# A Helical Minibinder Against the Methyltransferase RsmD

A proline marks this site on RsmD, the 16S rRNA (guanine(966)-N(2))-methyltransferase from Deinococci. Its ring sits in a loop among leucines and an isoleucine, beside a helix with a nonpolar face.

The target sequence: MARLRILGGKARGRTLAVPDSARPSPVRLRKALFDYLRGRLPRRGRFLDLYAGSGAVGLEAASEGFEAVLVESDPGAVKTLRENAHKLGLSVRVVHESADRFLERSARTGERFDVVFLDPPYDQDLAAALARVLEAGIVGPGGFVILQHPSDLILPLGERRVYGSSALTIVEVT

The starting binder, 72 residues long: MTDVQLHVRLLDAISRAEADPSKKREFKRLFRYYDREIRAAARDRRLSRAGRARRVRELEREFAEKLERLLQ

A model of the two together, with the target as the first chain:
Amino acid sequence: MARLRILGGKARGRTLAVPDSARPSPVRLRKALFDYLRGRLPRRGRFLDLYAGSGAVGLEAASEGFEAVLVESDPGAVKTLRENAHKLGLSVRVVHESADRFLERSARTGERFDVVFLDPPYDQDLAAALARVLEAGIVGPGGFVILQHPSDLILPLGERRVYGSSALTIVEVT
Amino acid sequence: MTDVQLHVRLLDAISRAEADPSKKREFKRLFRYYDREIRAAARDRRLSRAGRARRVRELEREFAEKLERLLQ
């Protein structure tokens, strides 16, 4: 089982386990993501990790002071995610649900976020996944929707940052 | 149309065009052109920040419209 290190904040230097069902999160990408958010968000708000996997991104957000919600549909990954949060001493909301179900419910109930991060399985239609989050209306003006995707995929909107075989497409909601 | 509505429209058109093998060649040509133009507009230091944003939105709208016509 692979392990990843929390890069900053409350749990800096502690490690988390990566379940077999999840991709390891690139260190450079995670660092750059949170450096970007620190420069753009004056306050830590609410952070949604919509395809949480091991929680590398969502738990990093919690360590950095965000109010984090982590959504994961795989029961084994959910178990590992909850164990990771507990071991790291991080208080997060773990939701065992599909991303689509969560989006539909959040749109209906009016739950809102300052940042939504999504790293869907790469066999999904990633443009459609990004569109579904934007259309759900769960991020207000000044917030961000951030897609992690293979670096050979190019989407012609937002800011694109490349980190080896992975990239981020960052959309500020205006 | 809000910026979000425009982005959803564009992403929807991209998704549909990518899913249709009969449109692959035309889609790639449009995509390559607009990706280059949008990135250039976003970095155009001869424009104000507001001017760059307006030009990017214009290009995004044009791209969505061309993709939608391709899909008809």

That proline, the target's P156, initially touched I14, F31 and F63, one from each of the binder's three helices. Binder helix 1 also lay along the target helix that runs from A127 to E135.

Each trial tested one mutation in the template, meaning the best design up to that point. All structures were predicted, and every effect was computed by comparing modelled interfaces rather than measured.

## Helix 1 against the target helix

The first trial, V8A, was computed to be strongly unfavorable. The binder's V8 had packed against the target's L134 and E135, and with alanine there the complex could no longer be modelled with confidence. The valine's branches probably supplied packing that a lone methyl group could not.

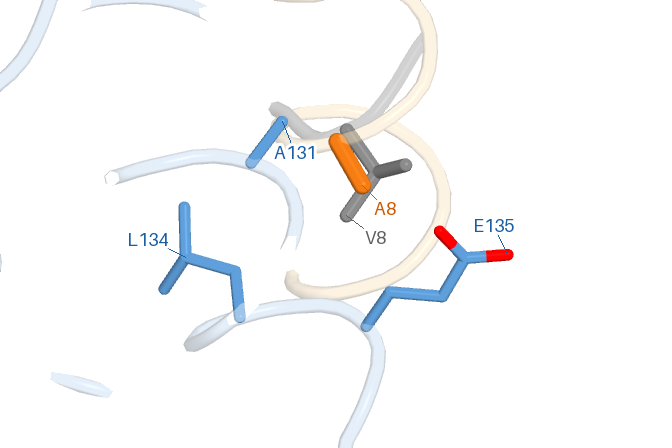
V8A near the target's A131, L134 and E135, with the old side chain in gray, the new one in orange and target residues in blue. Throughout, dashed lines are the polar contacts of just the one model drawn; the discussion ignores those that don't recur across predictions.

L11A was also computed to be highly unfavorable. The binder's L11 had rested on a nonpolar patch formed by the target's A127, L130, A131 and L157, spanning helix and loop. The alanine variant had no reliable placement, which suggested that the leucine anchored helix 1.

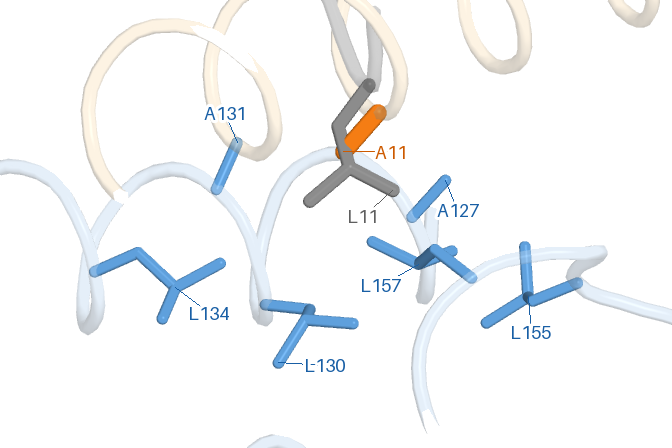
L11A among the target's A127, L130, A131, L134, L155 and L157.

For S15A, the computed effect was unfavorable by a wide margin. The binder's serine had formed a hydrogen bond with the target's D125. Alanine lacks the necessary hydroxyl, and the binding mode became uncertain, so this small polar contact may have helped hold the helix in register.

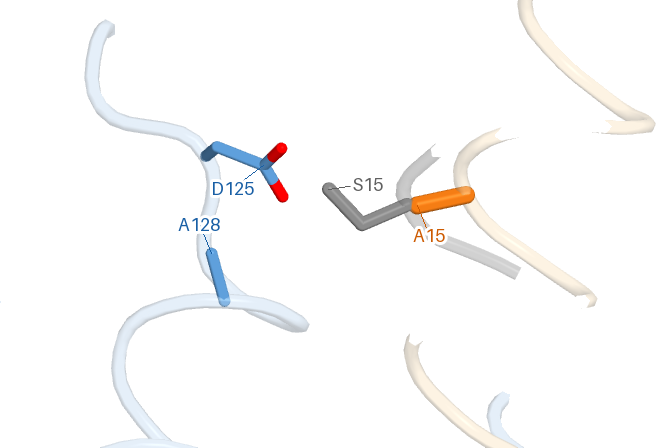
S15A beside the target's D125 and A128.

V8W was computed to be strongly unfavorable. Tryptophan replaced the valine's compact contact with the target's L134 and E135, and no convincing arrangement emerged. Taken with the alanine result, this implied a narrow size requirement where the two helices met.

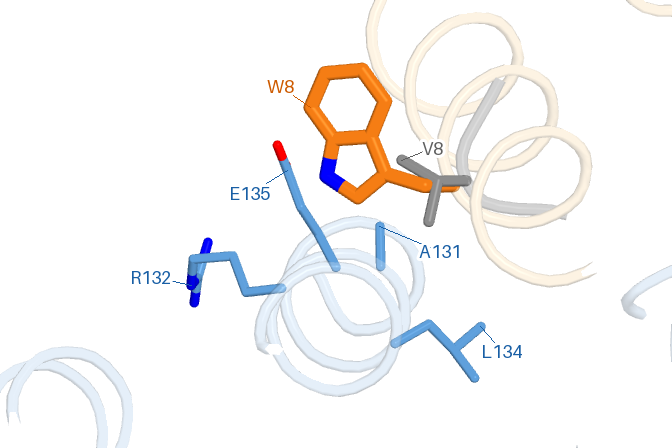
V8W near the target's A131, R132, L134 and E135.

The next trial, V4L, was computed to be unfavorable. Leucine packed on the target's L134 just as valine had, so the contacts did not explain the decline.

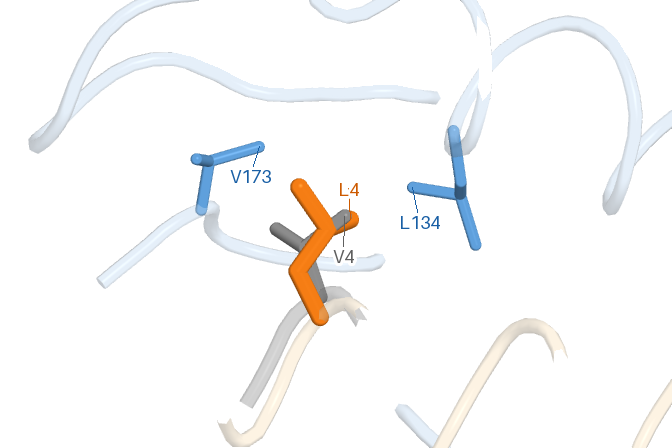
V4L beside the target's L134 and V173.

## Helix 2 along the proline loop

R39W was computed to be very unfavorable. The binder's R39 had donated a hydrogen bond to the backbone of the target's L155, although it also lay near the like charge of the target's R160. Tryptophan removed that charge but left no dependable model of the complex. Losing the arginine's reach, or adding a rigid ring, may have outweighed any relief from repulsion.

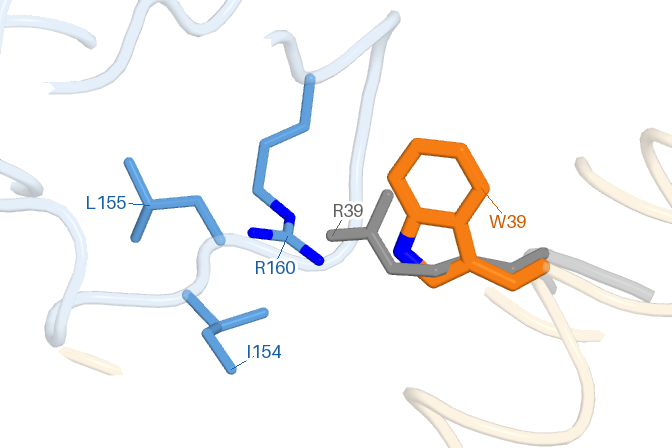
R39W near the target's I154, L155 and R160.

One residue earlier, I38W was computed to be strongly favorable. Isoleucine had only grazed the target's P156, whereas tryptophan lay along P156, L157, G158, E159 and R160 and formed a hydrogen bond to the G158 backbone. Glycine leaves the main chain exposed, and a broad, flat indole plausibly suited that surface.

Other contacts shifted too. The binder's H7 gained packing on the target's V171, and its D35 on the target's I154. The binder's I14 moved from P156 to L155, and its F31 also let go of P156. The I38W design became the template.

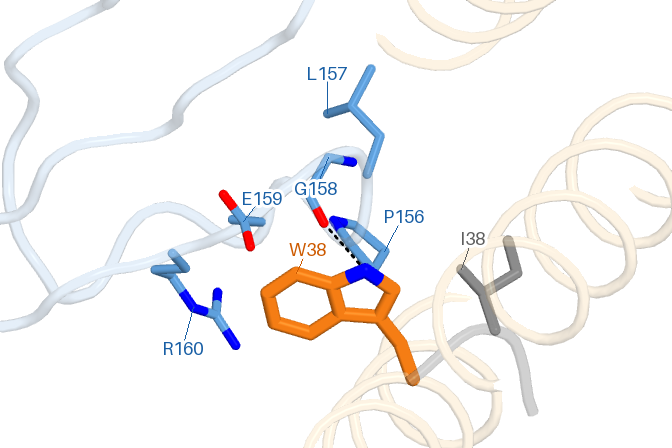
I38W along the target's P156, L157, G158, E159 and R160.

On this template, F31Y was computed to be about neutral. The binder's phenylalanine had packed on the target's I154, which tyrosine scarcely reached. The binder's I14 gained contact with A127, while its H7 lost V171, its V8 lost L134 and its W38 lost the hydrogen bond to G158. These shifts brought no net advantage, and F31 was retained.

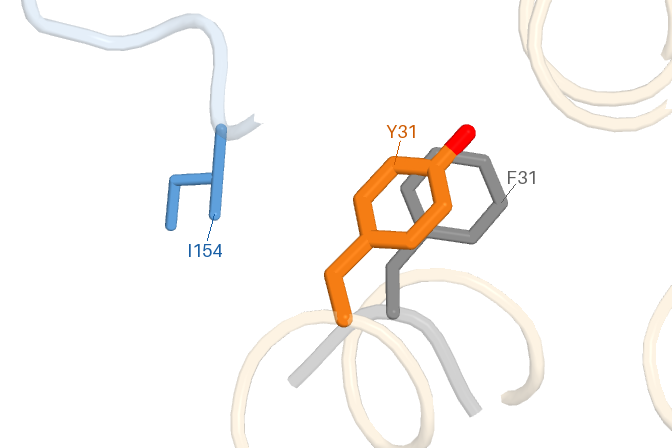
F31Y beside the target's I154.

## The polar margins

S15K was computed to be strongly unfavorable. Lysine exchanged the serine's hydrogen bond for a salt bridge with the target's D125. However, the binder's I14 lost its packing on L155 and its D35 lost a salt bridge to R160, while its F31 returned to P156. The longer side chain may have reached its partner at the expense of the surrounding fit.

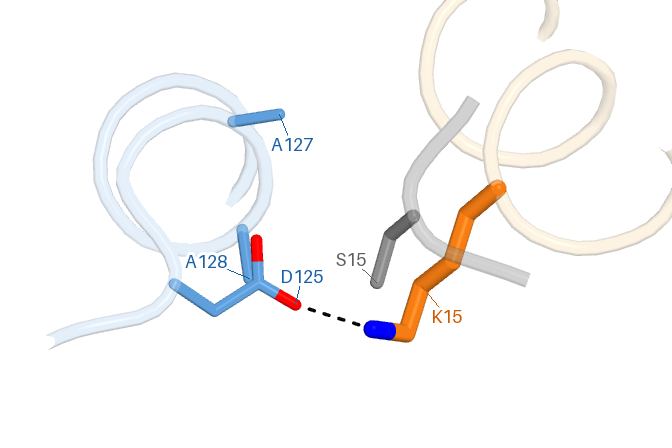
S15K near the target's D125, A127 and A128.

In helix 3, R49Y had a large unfavorable computed effect. The binder's arginine had sat near the target's R40, a like charge, and tyrosine made no lasting contact with the target. The binder's F31 regained P156, but the H7 contact with V171 and the W38 hydrogen bond to G158 disappeared. As at position 39, replacing an apparently repelled arginine with an aromatic residue did not help, though the local contacts did not show why.

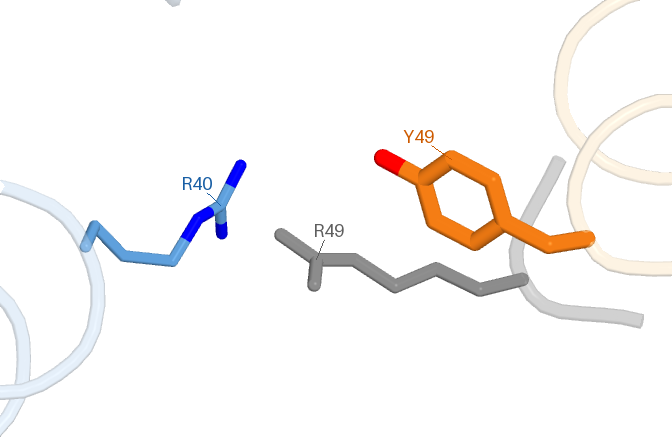
R49Y with the target's R40.

## The rim around the proline

L10N was computed to be highly unfavorable. The binder's leucine had brushed the target's P156 and L157, and asparagine kept only a faint contact with P156. The binder's I14 and F31 settled back on the proline, its H7 lost V171, and its W38 lost both the L157 packing and the G158 hydrogen bond. The leucine may have supported the nonpolar cluster around it in a way that a polar amide could not.

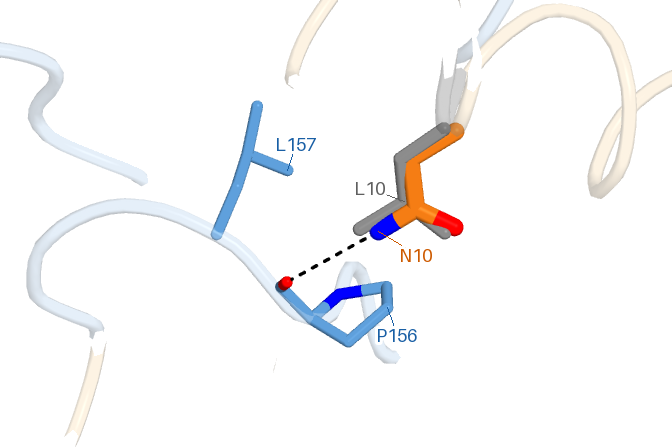
L10N near the target's P156 and L157.

Y34Q was computed to be essentially neutral. Tyrosine and glutamine both made only glancing contact with the target's P156, so the ring seemed dispensable. The binder's I14 picked up A127, and its W38 gave up the hydrogen bond to G158. The template kept Y34.

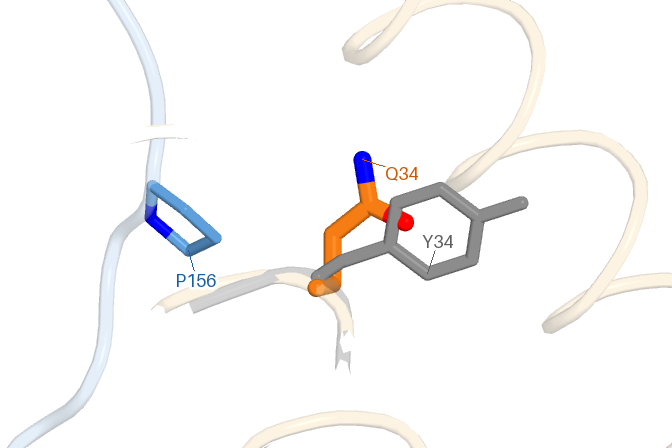
Y34Q beside the target's P156.

## Helix 1 and its neighbors

S15R was computed to be strongly unfavorable. Arginine hardly touched the target's D125, with which serine had formed a hydrogen bond, and the binder's F31 moved back onto P156. Alongside alanine and lysine, this result suggested that the position needed a short hydrogen-bond donor, for which a long cation was no substitute.

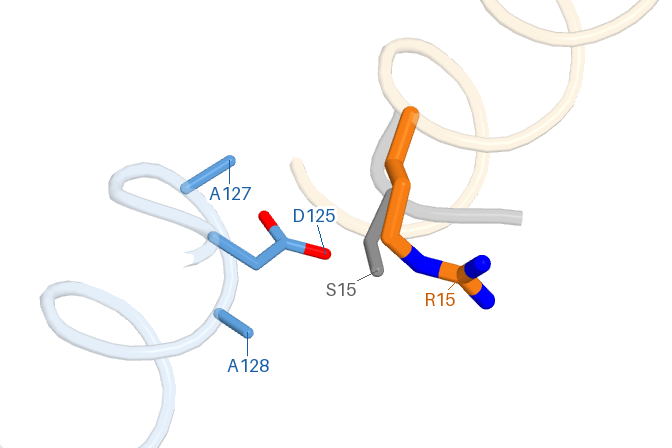
S15R near the target's D125, A127 and A128.

With V8G, the computed outcome was heavily unfavorable. Glycine removed the side chain that had packed on the target's L134 and E135, and the complex had no trustworthy geometry. Glycine also tends to destabilize helices, but a need for valine's size and shape would account for all three substitutions here.

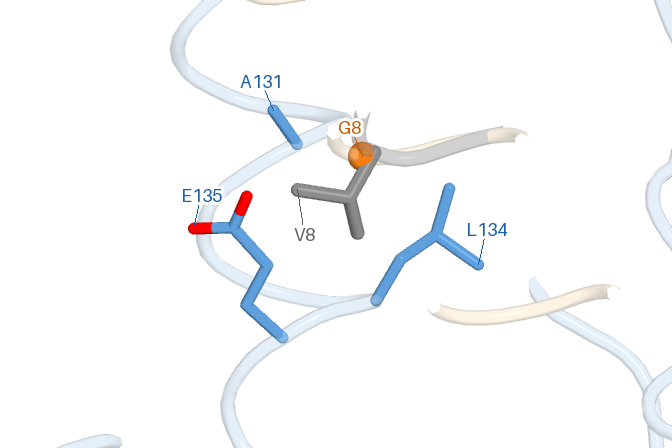
V8G near the target's A131, L134 and E135.

V4R was computed to be unfavorable to a large degree. Arginine preserved the packing on the target's L134 and added hydrogen bonds to the backbone of L134 and E135, while the binder's F31 regained P156. Those additions did not explain the outcome. Since leucine had also been unfavorable, the position may suit a compact side chain.

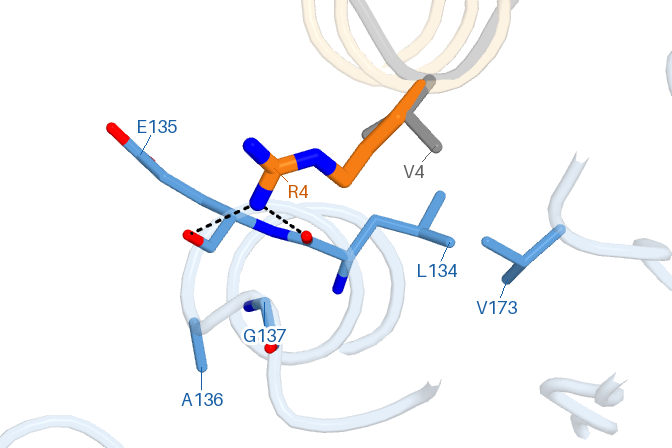
V4R near the target's L134, E135, A136, G137 and V173.

## The two flanks of the loop

Y34K was computed to be unfavorable. Lysine lost even the tyrosine's light contact with the target's P156. The binder's I14 gained A127, but its H7 lost V171, its V8 lost L134 and its W38 lost the G158 hydrogen bond. The neutral F31Y had caused the same distant shifts, so they were an insufficient explanation. Because glutamine was tolerated here, the added charge, near several binder arginines, may have been responsible.

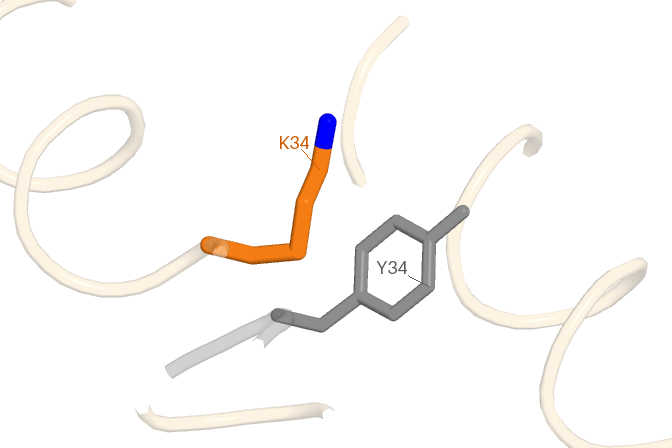
Y34K, with no target residue close enough to be drawn.

H7K was computed to be favorable. The binder's histidine had packed on the target's L157 and V171. Lysine kept the V171 contact and formed a hydrogen bond to the L157 backbone, probably because its flexible chain could lie on a nonpolar surface while its amine reached a carbonyl. The gain came even though the binder's W38 and E60 both lost hydrogen bonds to the G158 backbone and W38 no longer packed on R160. The mutation was carried forward.

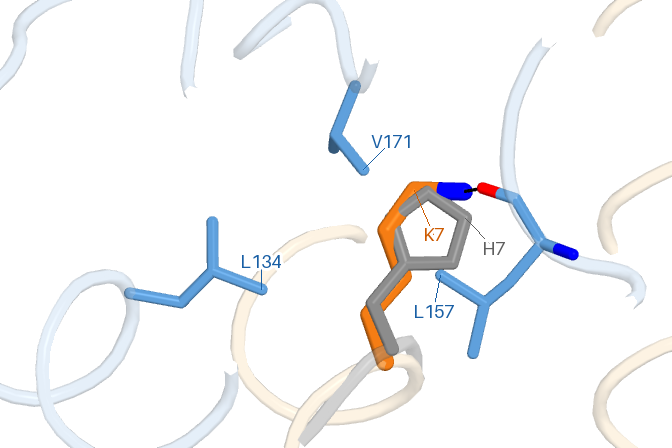
H7K among the target's L134, L157 and V171.

## The assembled interface

The best design was H7K/I38W. Its interface was predicted with confidence and was computed to be far more favorable than that of the starting binder.

Its sequence: MTDVQLKVRLLDAISRAEADPSKKREFKRLFRYYDREWRAAARDRRLSRAGRARRVRELEREFAEKLERLLQ

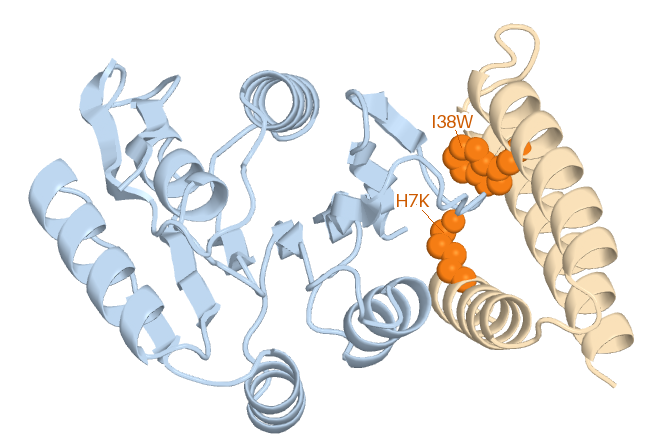
The whole final complex, with the target in pale blue, the binder in pale orange and the side chains changed by H7K/I38W as orange spheres.

## What the target asks of a binder

Against the target helix, the predictions favored closely fitted nonpolar residues: the binder's V4 on L134, V8 on E135, and L11 across A127, L130, A131 and L157. The binder's L10 was preferred to a polar replacement beside L157, and its S15 provided a short hydrogen-bond donor for D125.

Along the target's loop, they favored a broad aromatic residue at binder position 38, covering P156 through E159, and a lysine at position 7, reaching the L157 backbone. The tryptophan's packing seemed to matter more than its hydrogen bond, which the best design lacked. The binder's D35 and R49 formed modelled salt bridges with the target's R160 and E172, respectively. Binder positions 31 and 34 tolerated the uncharged substitutions tried.

The predictions argued against shrinking binder positions 8 and 11, enlarging 4 and 8, placing long cations at 15 or lysine at 34, and exchanging R39 or R49 for the aromatic residues tested. A new salt bridge or hydrogen bond did not by itself improve predicted binding. The largest computed gain came from extending a side chain that had only grazed the target across the backbone next to its proline.